Designing a minibinder against a mycobacterial antitoxin domain

The target is an antitoxin Xre/MbcA/ParS-like toxin-binding domain-containing protein from Mycobacteriales.

Target sequence: MRDKGGRVAADDPLSAHRMKLLGEAFTQTQLAKLVGVSPSQTSRWTSGEERPSPSAAPALIDLEHVYARARLVWGSETARIWMESSNAFLAGARPLDVLRTEGPGRVLEALDAEMWGGAA

Starting binder sequence: SEMEKLMELAYELDELYYELDDLSFEEDKEEFKKKKEEIIERFEKVKEEVEKVQKASPGKKKEIQIDFIEEIIESLKQ

Predicted complex (target, then binder):
Amino acid sequence: MRDKGGRVAADDPLSAHRMKLLGEAFTQTQLAKLVGVSPSQTSRWTSGEERPSPSAAPALIDLEHVYARARLVWGSETARIWMESSNAFLAGARPLDVLRTEGPGRVLEALDAEMWGGAA
Amino acid sequence: SEMEKLMELAYELDELYYELDDLSFEEDKEEFKKKKEEIIERFEKVKEEVEKVQKASPGKKKEIQIDFIEEIIESLKQ
Repeated sequence: MRDKGGRVAADDPLSAHRMKLLGEAFTQTQLAKLVGVSPSQTSRWTSGEERPSPSAAPALIDLEHVYARARLVWGSETARIWMESSNAFLAGARPLDVLRTEGPGRVLEALDAEMWGGAA
Repeated sequence: SEMEKLMELAYELDELYYELDDLSFEEDKEEFKKKKEEIIERFEKVKEEVEKVQKASPGKKKEIQIDFIEEIIESLKQ
């Protein structure tokens, strides 16, 4: 049971890495809204002045994971638009909303449907 | 097939992201550095395999974003 709050040290670039990649597609205001924090917090995460809280870090990890999968086949703008748009595989829900409420599993399935479903 | 190879690469990307998540909790500085380097090497392998797939099928409908994989690698090396 690991319970130390600073498991990712301030000099570790992983959280800054996530913010750098996500910043291609999402503004600080958008990221703040997606994670449920203030834009000043997301700015401090980007600069490395602060690490995401244990409650916020999972949302960032999931967001980067899904974004990277989408970026495998699309540019940053198209990936963002796909993630923000109503999706038939998700019964009309937006991938970002499903990601936030359910985690990445169904969103990755929706990406699989998009990426492989038309190849036959 | 090309599709089967791309599916395998997408699933390897998933595995790399699961390992990056686990790495965030590694407290041993030397083990952290070692695992991070191993993950970087695997991202580089994915990039090479994506390049091979693209060379075999130039101009296909689903373009692979090699430059983004390179951005991931460079960001992790910082």

Every structure and outcome here is computed, and no binding was measured.

1. Would you expect mutating the binder's methionine 7 to tyrosine and phenylalanine 32 to aspartate to destabilise the complex? Met7, in helix 1, packs against target Trp116, and Phe32, in helix 2, against target Leu14. Yes, the complex is predicted to be less stable. Tyr7 keeps the tryptophan, but Asp32 finds no lasting partner, the binder shifts, and its Asp21 and Gln65 lose contacts. A charge probably suits the leucine poorly, though either mutation could be responsible.

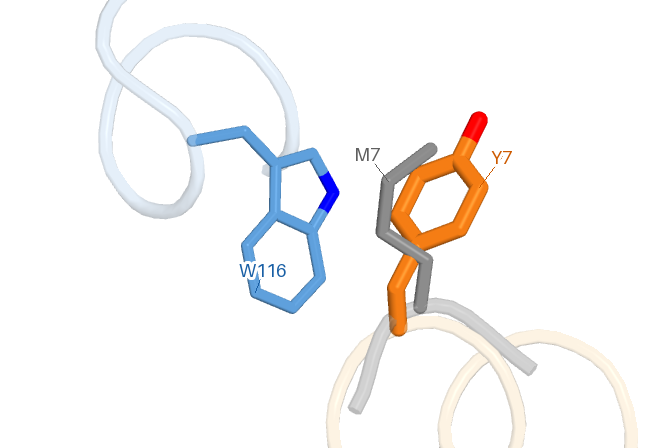
Methionine 7 to tyrosine beside target Trp116, with the old side chain gray, the new one orange and target residues blue. The close-ups each come from a single predicted structure, whose polar contacts are dashed; the discussion ignores those that don't recur across predictions.

2. Is mutating leucine 13 to lysine and tyrosine 17 to valine neutral for binding? In helix 1, Leu13 lies against target Ala68 and Arg69, while Tyr17 hydrogen-bonds to target Glu64 and covers Glu64, His65 and Ala68. No, the pair is predicted to be detrimental. Lys13 hydrogen-bonds to the Ala68 backbone but leaves Arg69, and Val17 reaches only Glu64. Reduced coverage of this target helix may outweigh packing gained elsewhere.

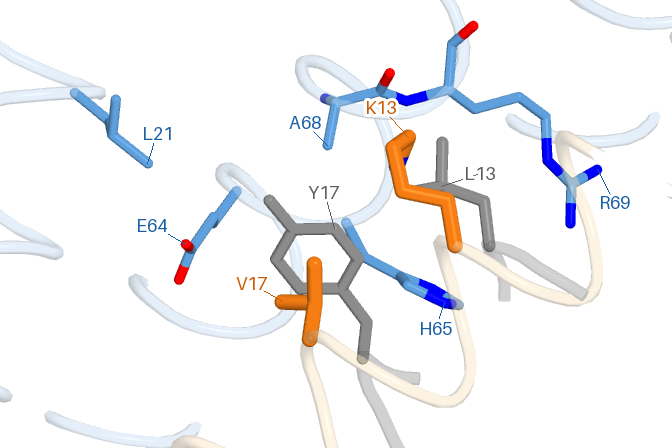
Leucine 13 to lysine and tyrosine 17 to valine, near target Glu64, His65, Ala68 and Arg69.

3. How would leucine 6 to isoleucine and phenylalanine 25 to tyrosine change the interaction? Both lie in helix 1, where Leu6 rests on target Trp116 and Phe25 grazes target Arg2. They are predicted to strengthen it, and this becomes the working design. Ile6 only brushes target Met115, and Tyr25 target Ala10 and Pro58. However, binder Met7 and Ala10 now pack against Met115, and Met7 also against target Asp112. Helix 1 may sit better, though neither mutation can be credited alone.

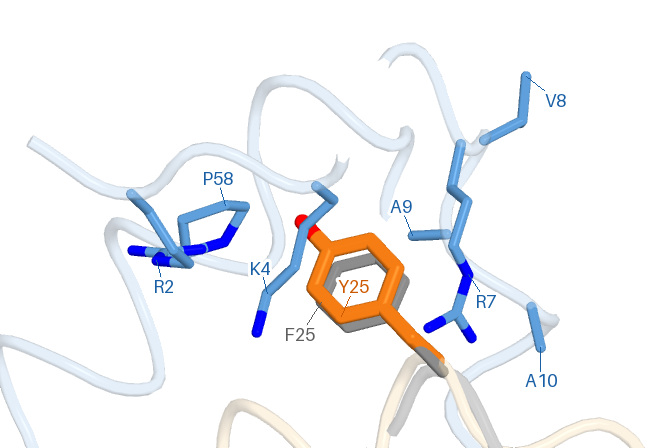
Phenylalanine 25 to tyrosine, near target Arg2, Ala10 and Pro58.

4. Would we regret ordering phenylalanine 43 to leucine, at a helix 2 position with no lasting target contact? Not really: predicted binding is about the same, and the working design stays. Leu43 also keeps clear of the target. New contacts elsewhere, including a hydrogen bond from binder Tyr11 to target Asp112, bring no evident benefit.

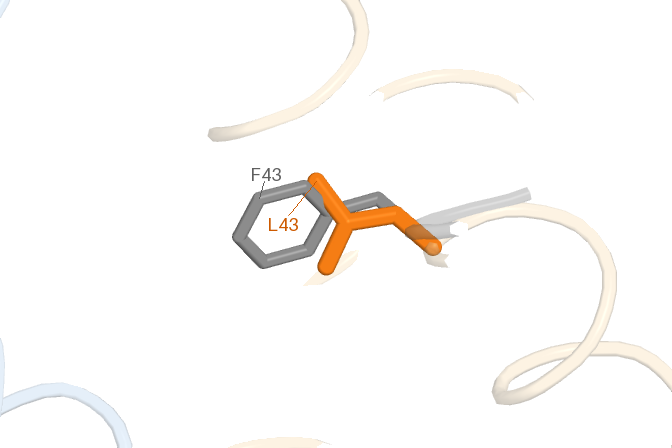
Phenylalanine 43 to leucine, with no target residue close enough to draw.

5. What does proline 58 to aspartate do to affinity, given that this binder loop residue has no steady hold on the target? It raises predicted affinity, and Asp58 joins the working design. The aspartate makes no steady contact either. Binder Phe32 gains target Asp12, while binder Ala10 loses target Met115. Removing proline's backbone constraint might let the loop relax, but the contacts do not explain the gain.

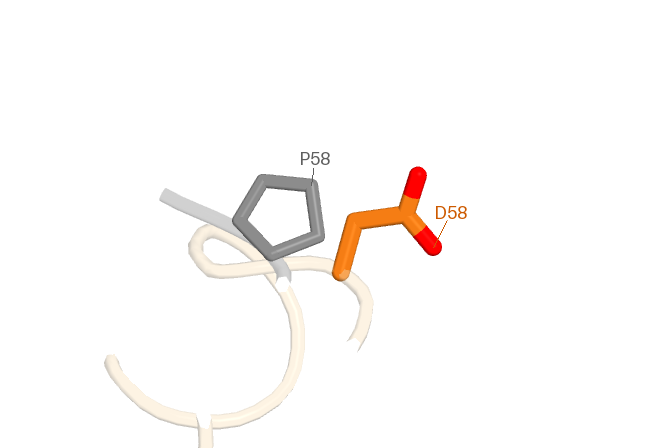
Proline 58 to aspartate, with no target residue close enough to draw.

6. Should we expect phenylalanine 32 to isoleucine to destabilise the complex? The ring currently packs against target Asp12 and Leu14. Yes, the complex is likely destabilised. Ile32 gives up both and meets target Pro13 instead. Since the design with aspartate here also lost Leu14, greasiness alone seems insufficient, and the ring's reach probably matters.

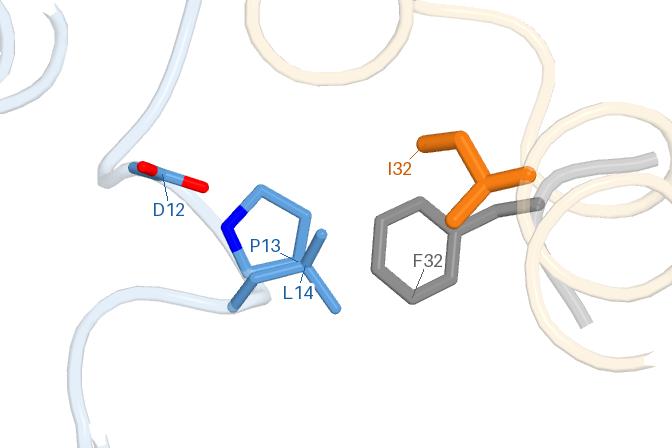
Phenylalanine 32 to isoleucine, near target Asp12, Pro13 and Leu14.

7. Is glutamate 63 to leucine a neutral change, in a binder loop that here only skims target Leu72 and Val73? No, it is predicted to hurt binding. Leu63 skims the same pair, and binder Ala10 regains target Met115. The added hydrophobic group finds no firm packing, but the contacts leave the decline unexplained.

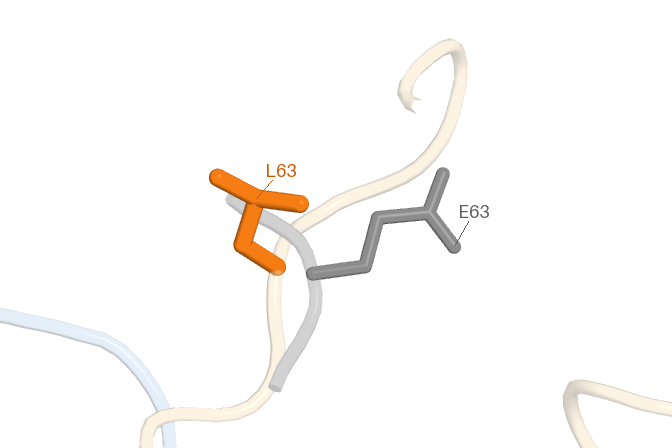
Glutamate 63 to leucine, with no target residue close enough to draw.

8. How would aspartate 21 to threonine and glutamate 27 to proline affect the interaction? Asp21, in helix 1, forms a salt bridge with target Arg2 and packs against target Ile61, while the loop residue Glu27 has no regular partner. They likely would not change it, so neither is kept. Thr21 just grazes target Ile61 and Asp62, and Pro27 stays clear. The salt bridge may be worth little, unless the proline offsets its loss.

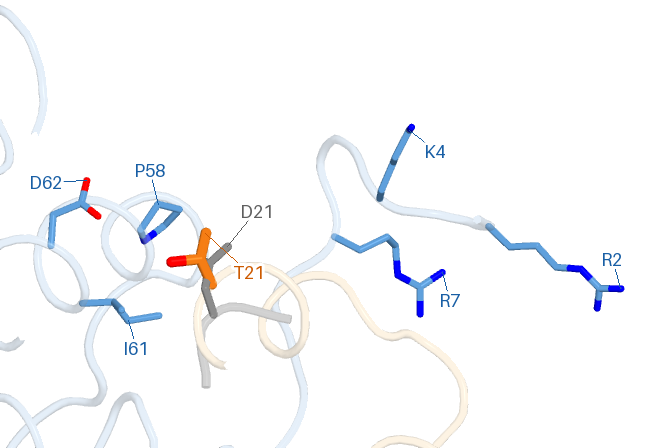
Aspartate 21 to threonine, near target Arg2, Ile61 and Asp62.

9. Is aspartate 14 to phenylalanine an order we would regret? This helix 1 residue lies against target His65 and Arg69, hydrogen-bonding to the first and forming a salt bridge with the second. No, predicted binding improves, and Phe14 enters the working design. The binder shifts, and the ring settles against target Arg69, Leu72, Met115 and Trp116. Binder Tyr18 now hydrogen-bonds to Arg69, and binder Leu20 makes a backbone hydrogen bond with target Arg18. Burying this largely nonpolar patch probably repays the lost polar bonds, which must compete with water.

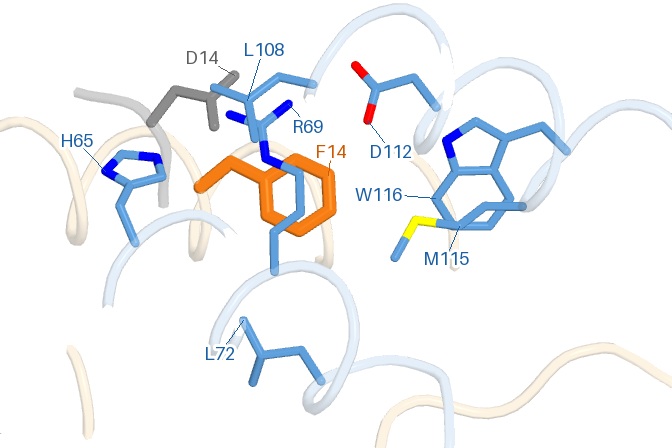
Aspartate 14 to phenylalanine, among target His65, Arg69, Leu72, Met115 and Trp116.

10. What happens to affinity with leucine 23 to valine, where helix 1 leans on target Leu14? Predicted affinity falls sharply. Val23 no longer holds Leu14, and the binder loses the hydrogen bonds of Tyr18 and Leu20, along with Asp21's packing against target Ile61. The shorter side chain probably cannot span the gap, loosening this whole stretch.

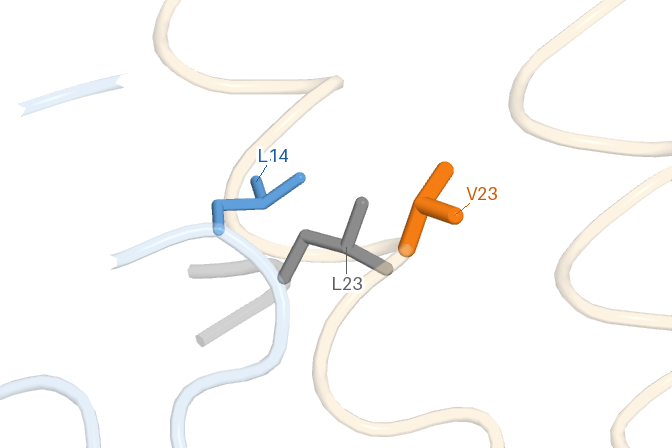
Leucine 23 to valine, beside target Leu14.

11. Would you expect serine 24 to alanine to destabilise the complex, given that this helix 1 serine hydrogen-bonds to target Arg18? No, predicted stability is about the same, and the working design keeps serine. Ala24 lightly touches Arg18 and nearby target residues, and binder Leu20 loses its backbone bond to that arginine. These bonds seem to contribute little, perhaps because water can replace them.

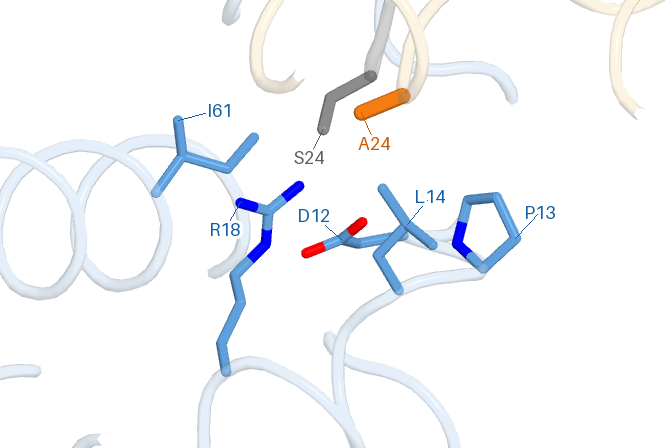
Serine 24 to alanine, near target Asp12, Pro13, Arg18 and Ile61.

12. Is glutamate 71 to methionine neutral for binding? In helix 3, Glu71 sits close to the like charge of target Glu24. Yes, it is predicted to be about neutral, and it is not kept. Met71 removes the charge pairing and packs against target Leu21 and Glu24. That looks favorable, so the contacts do not explain the lack of gain.

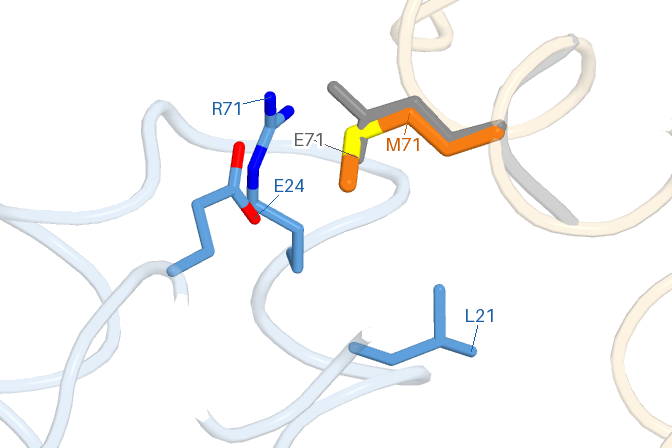
Glutamate 71 to methionine, near target Leu21, Glu24 and Arg71.

13. How would alanine 10 to glycine and phenylalanine 68 to serine alter the interaction? Ala10, in helix 1, touches target Trp116, and Phe68, in helix 3, nestles among target Leu21, Tyr67, Ala68, Arg71 and Leu72. They are predicted to weaken it greatly. The binder cannot be placed reliably, so no new contacts can be read. Glycine may loosen the helix and serine may leave the ring's site empty, but their effects cannot be separated here.

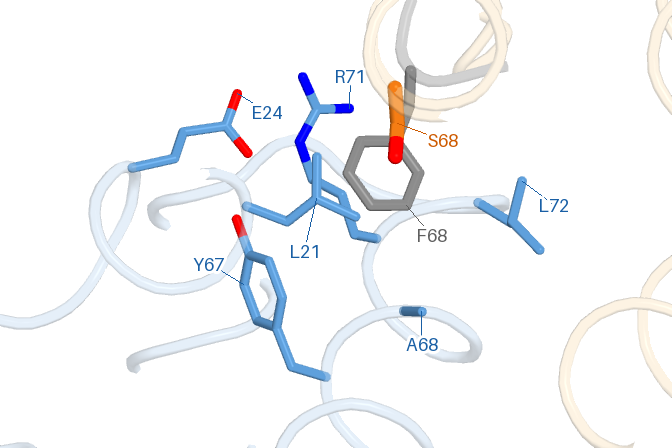
Phenylalanine 68 to serine, laid onto the working design's pose among target Leu21, Tyr67, Ala68, Arg71 and Leu72.

14. Would we regret ordering phenylalanine 68 to glutamine alone, replacing the ring in that same site? Probably: predicted binding is far worse. Gln68 hydrogen-bonds to target Arg71 and still packs against it and Leu72, but abandons Leu21, Tyr67 and Ala68. Helix 1 also loses contacts with target Leu72 and Arg18. A polar group apparently cannot replace the ring's hydrophobic bulk, which fits the serine design too.

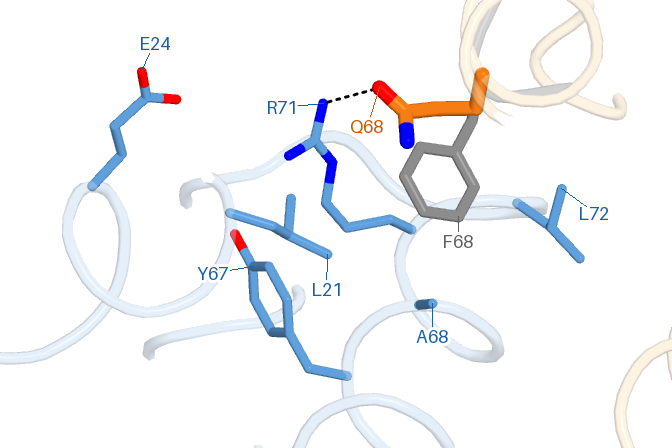
Phenylalanine 68 to glutamine, among target Leu21, Tyr67, Ala68, Arg71 and Leu72.

15. What does methionine 3 to lysine do to affinity, where the start of helix 1 rests on target Trp116? It leaves predicted affinity about unchanged, and Met3 stays. Lys3 only brushes the tryptophan. Binder Met7, Ala10 and Phe14 also cover that ring, which may make this outer contact dispensable.

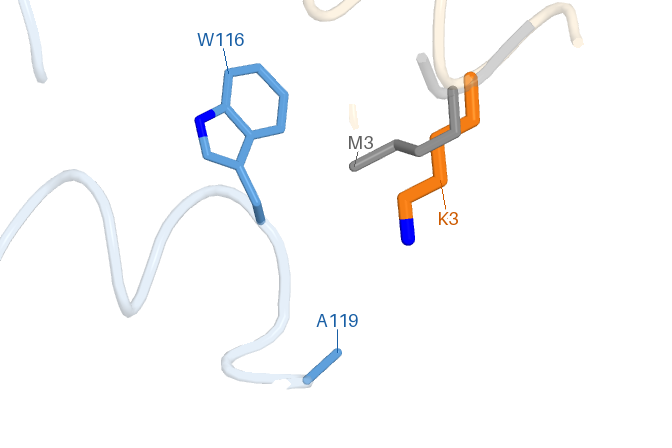
Methionine 3 to lysine, near target Trp116 and Ala119.

16. Would you expect tyrosine 25 to phenylalanine and glutamate 63 to isoleucine to destabilise the complex? Tyr25 now packs against target Ile61, and Glu63 skims target Leu72 and Val73. No, stability likely stays about the same, and neither is kept. Both new residues preserve those contacts, suggesting that the hydroxyl is unnecessary in this pose. Why this pair is tolerated when Leu63 was not is unclear.

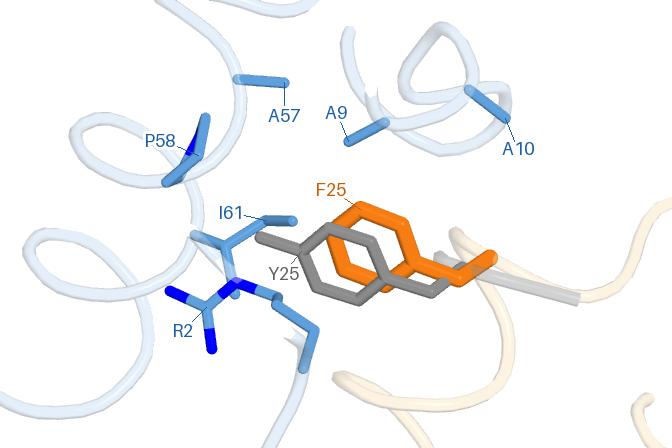
Tyrosine 25 to phenylalanine, near target Ala57, Pro58 and Ile61.

The best design overall comes from step 9 and carries leucine 6 to isoleucine, aspartate 14 to phenylalanine, phenylalanine 25 to tyrosine and proline 58 to aspartate. It is predicted to bind far better than the starting design, with a confidently modelled interface.

Final binder sequence: SEMEKIMELAYELFELYYELDDLSYEEDKEEFKKKKEEIIERFEKVKEEVEKVQKASDGKKKEIQIDFIEEIIESLKQ

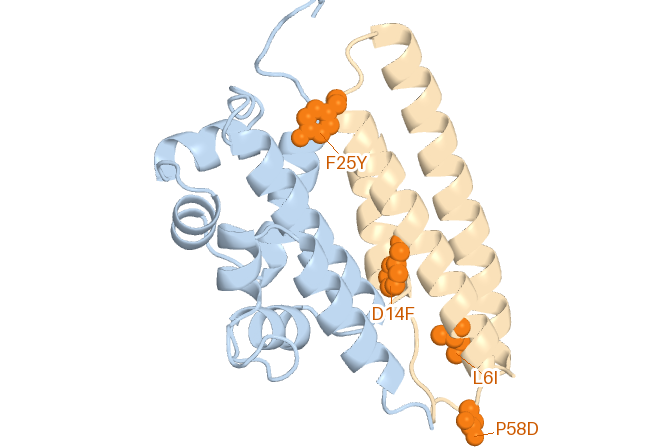
The final complex, with the target pale blue, the binder pale orange and side chains that differ from the start as orange spheres.

For this target, the predictions favor large hydrophobic side chains at a few anchoring positions. Binder Phe68 fills the site around target Leu21, Tyr67 and Ala68, and binder Phe14 covers target Arg69, Leu72, Met115 and Trp116. Binder Leu23 and Phe32 both need enough reach to meet target Leu14. Binder Leu13 and Tyr17 also look worth keeping, although they were changed only together.

The predictions are more forgiving at binder positions 3, 24, 43 and 71, and they prefer aspartate to proline at 58 for unclear reasons. They argue against shortening the anchors, making them polar, or placing leucine at 63. Throughout, covering the target's nonpolar patches appears to count for more than any single hydrogen bond or salt bridge.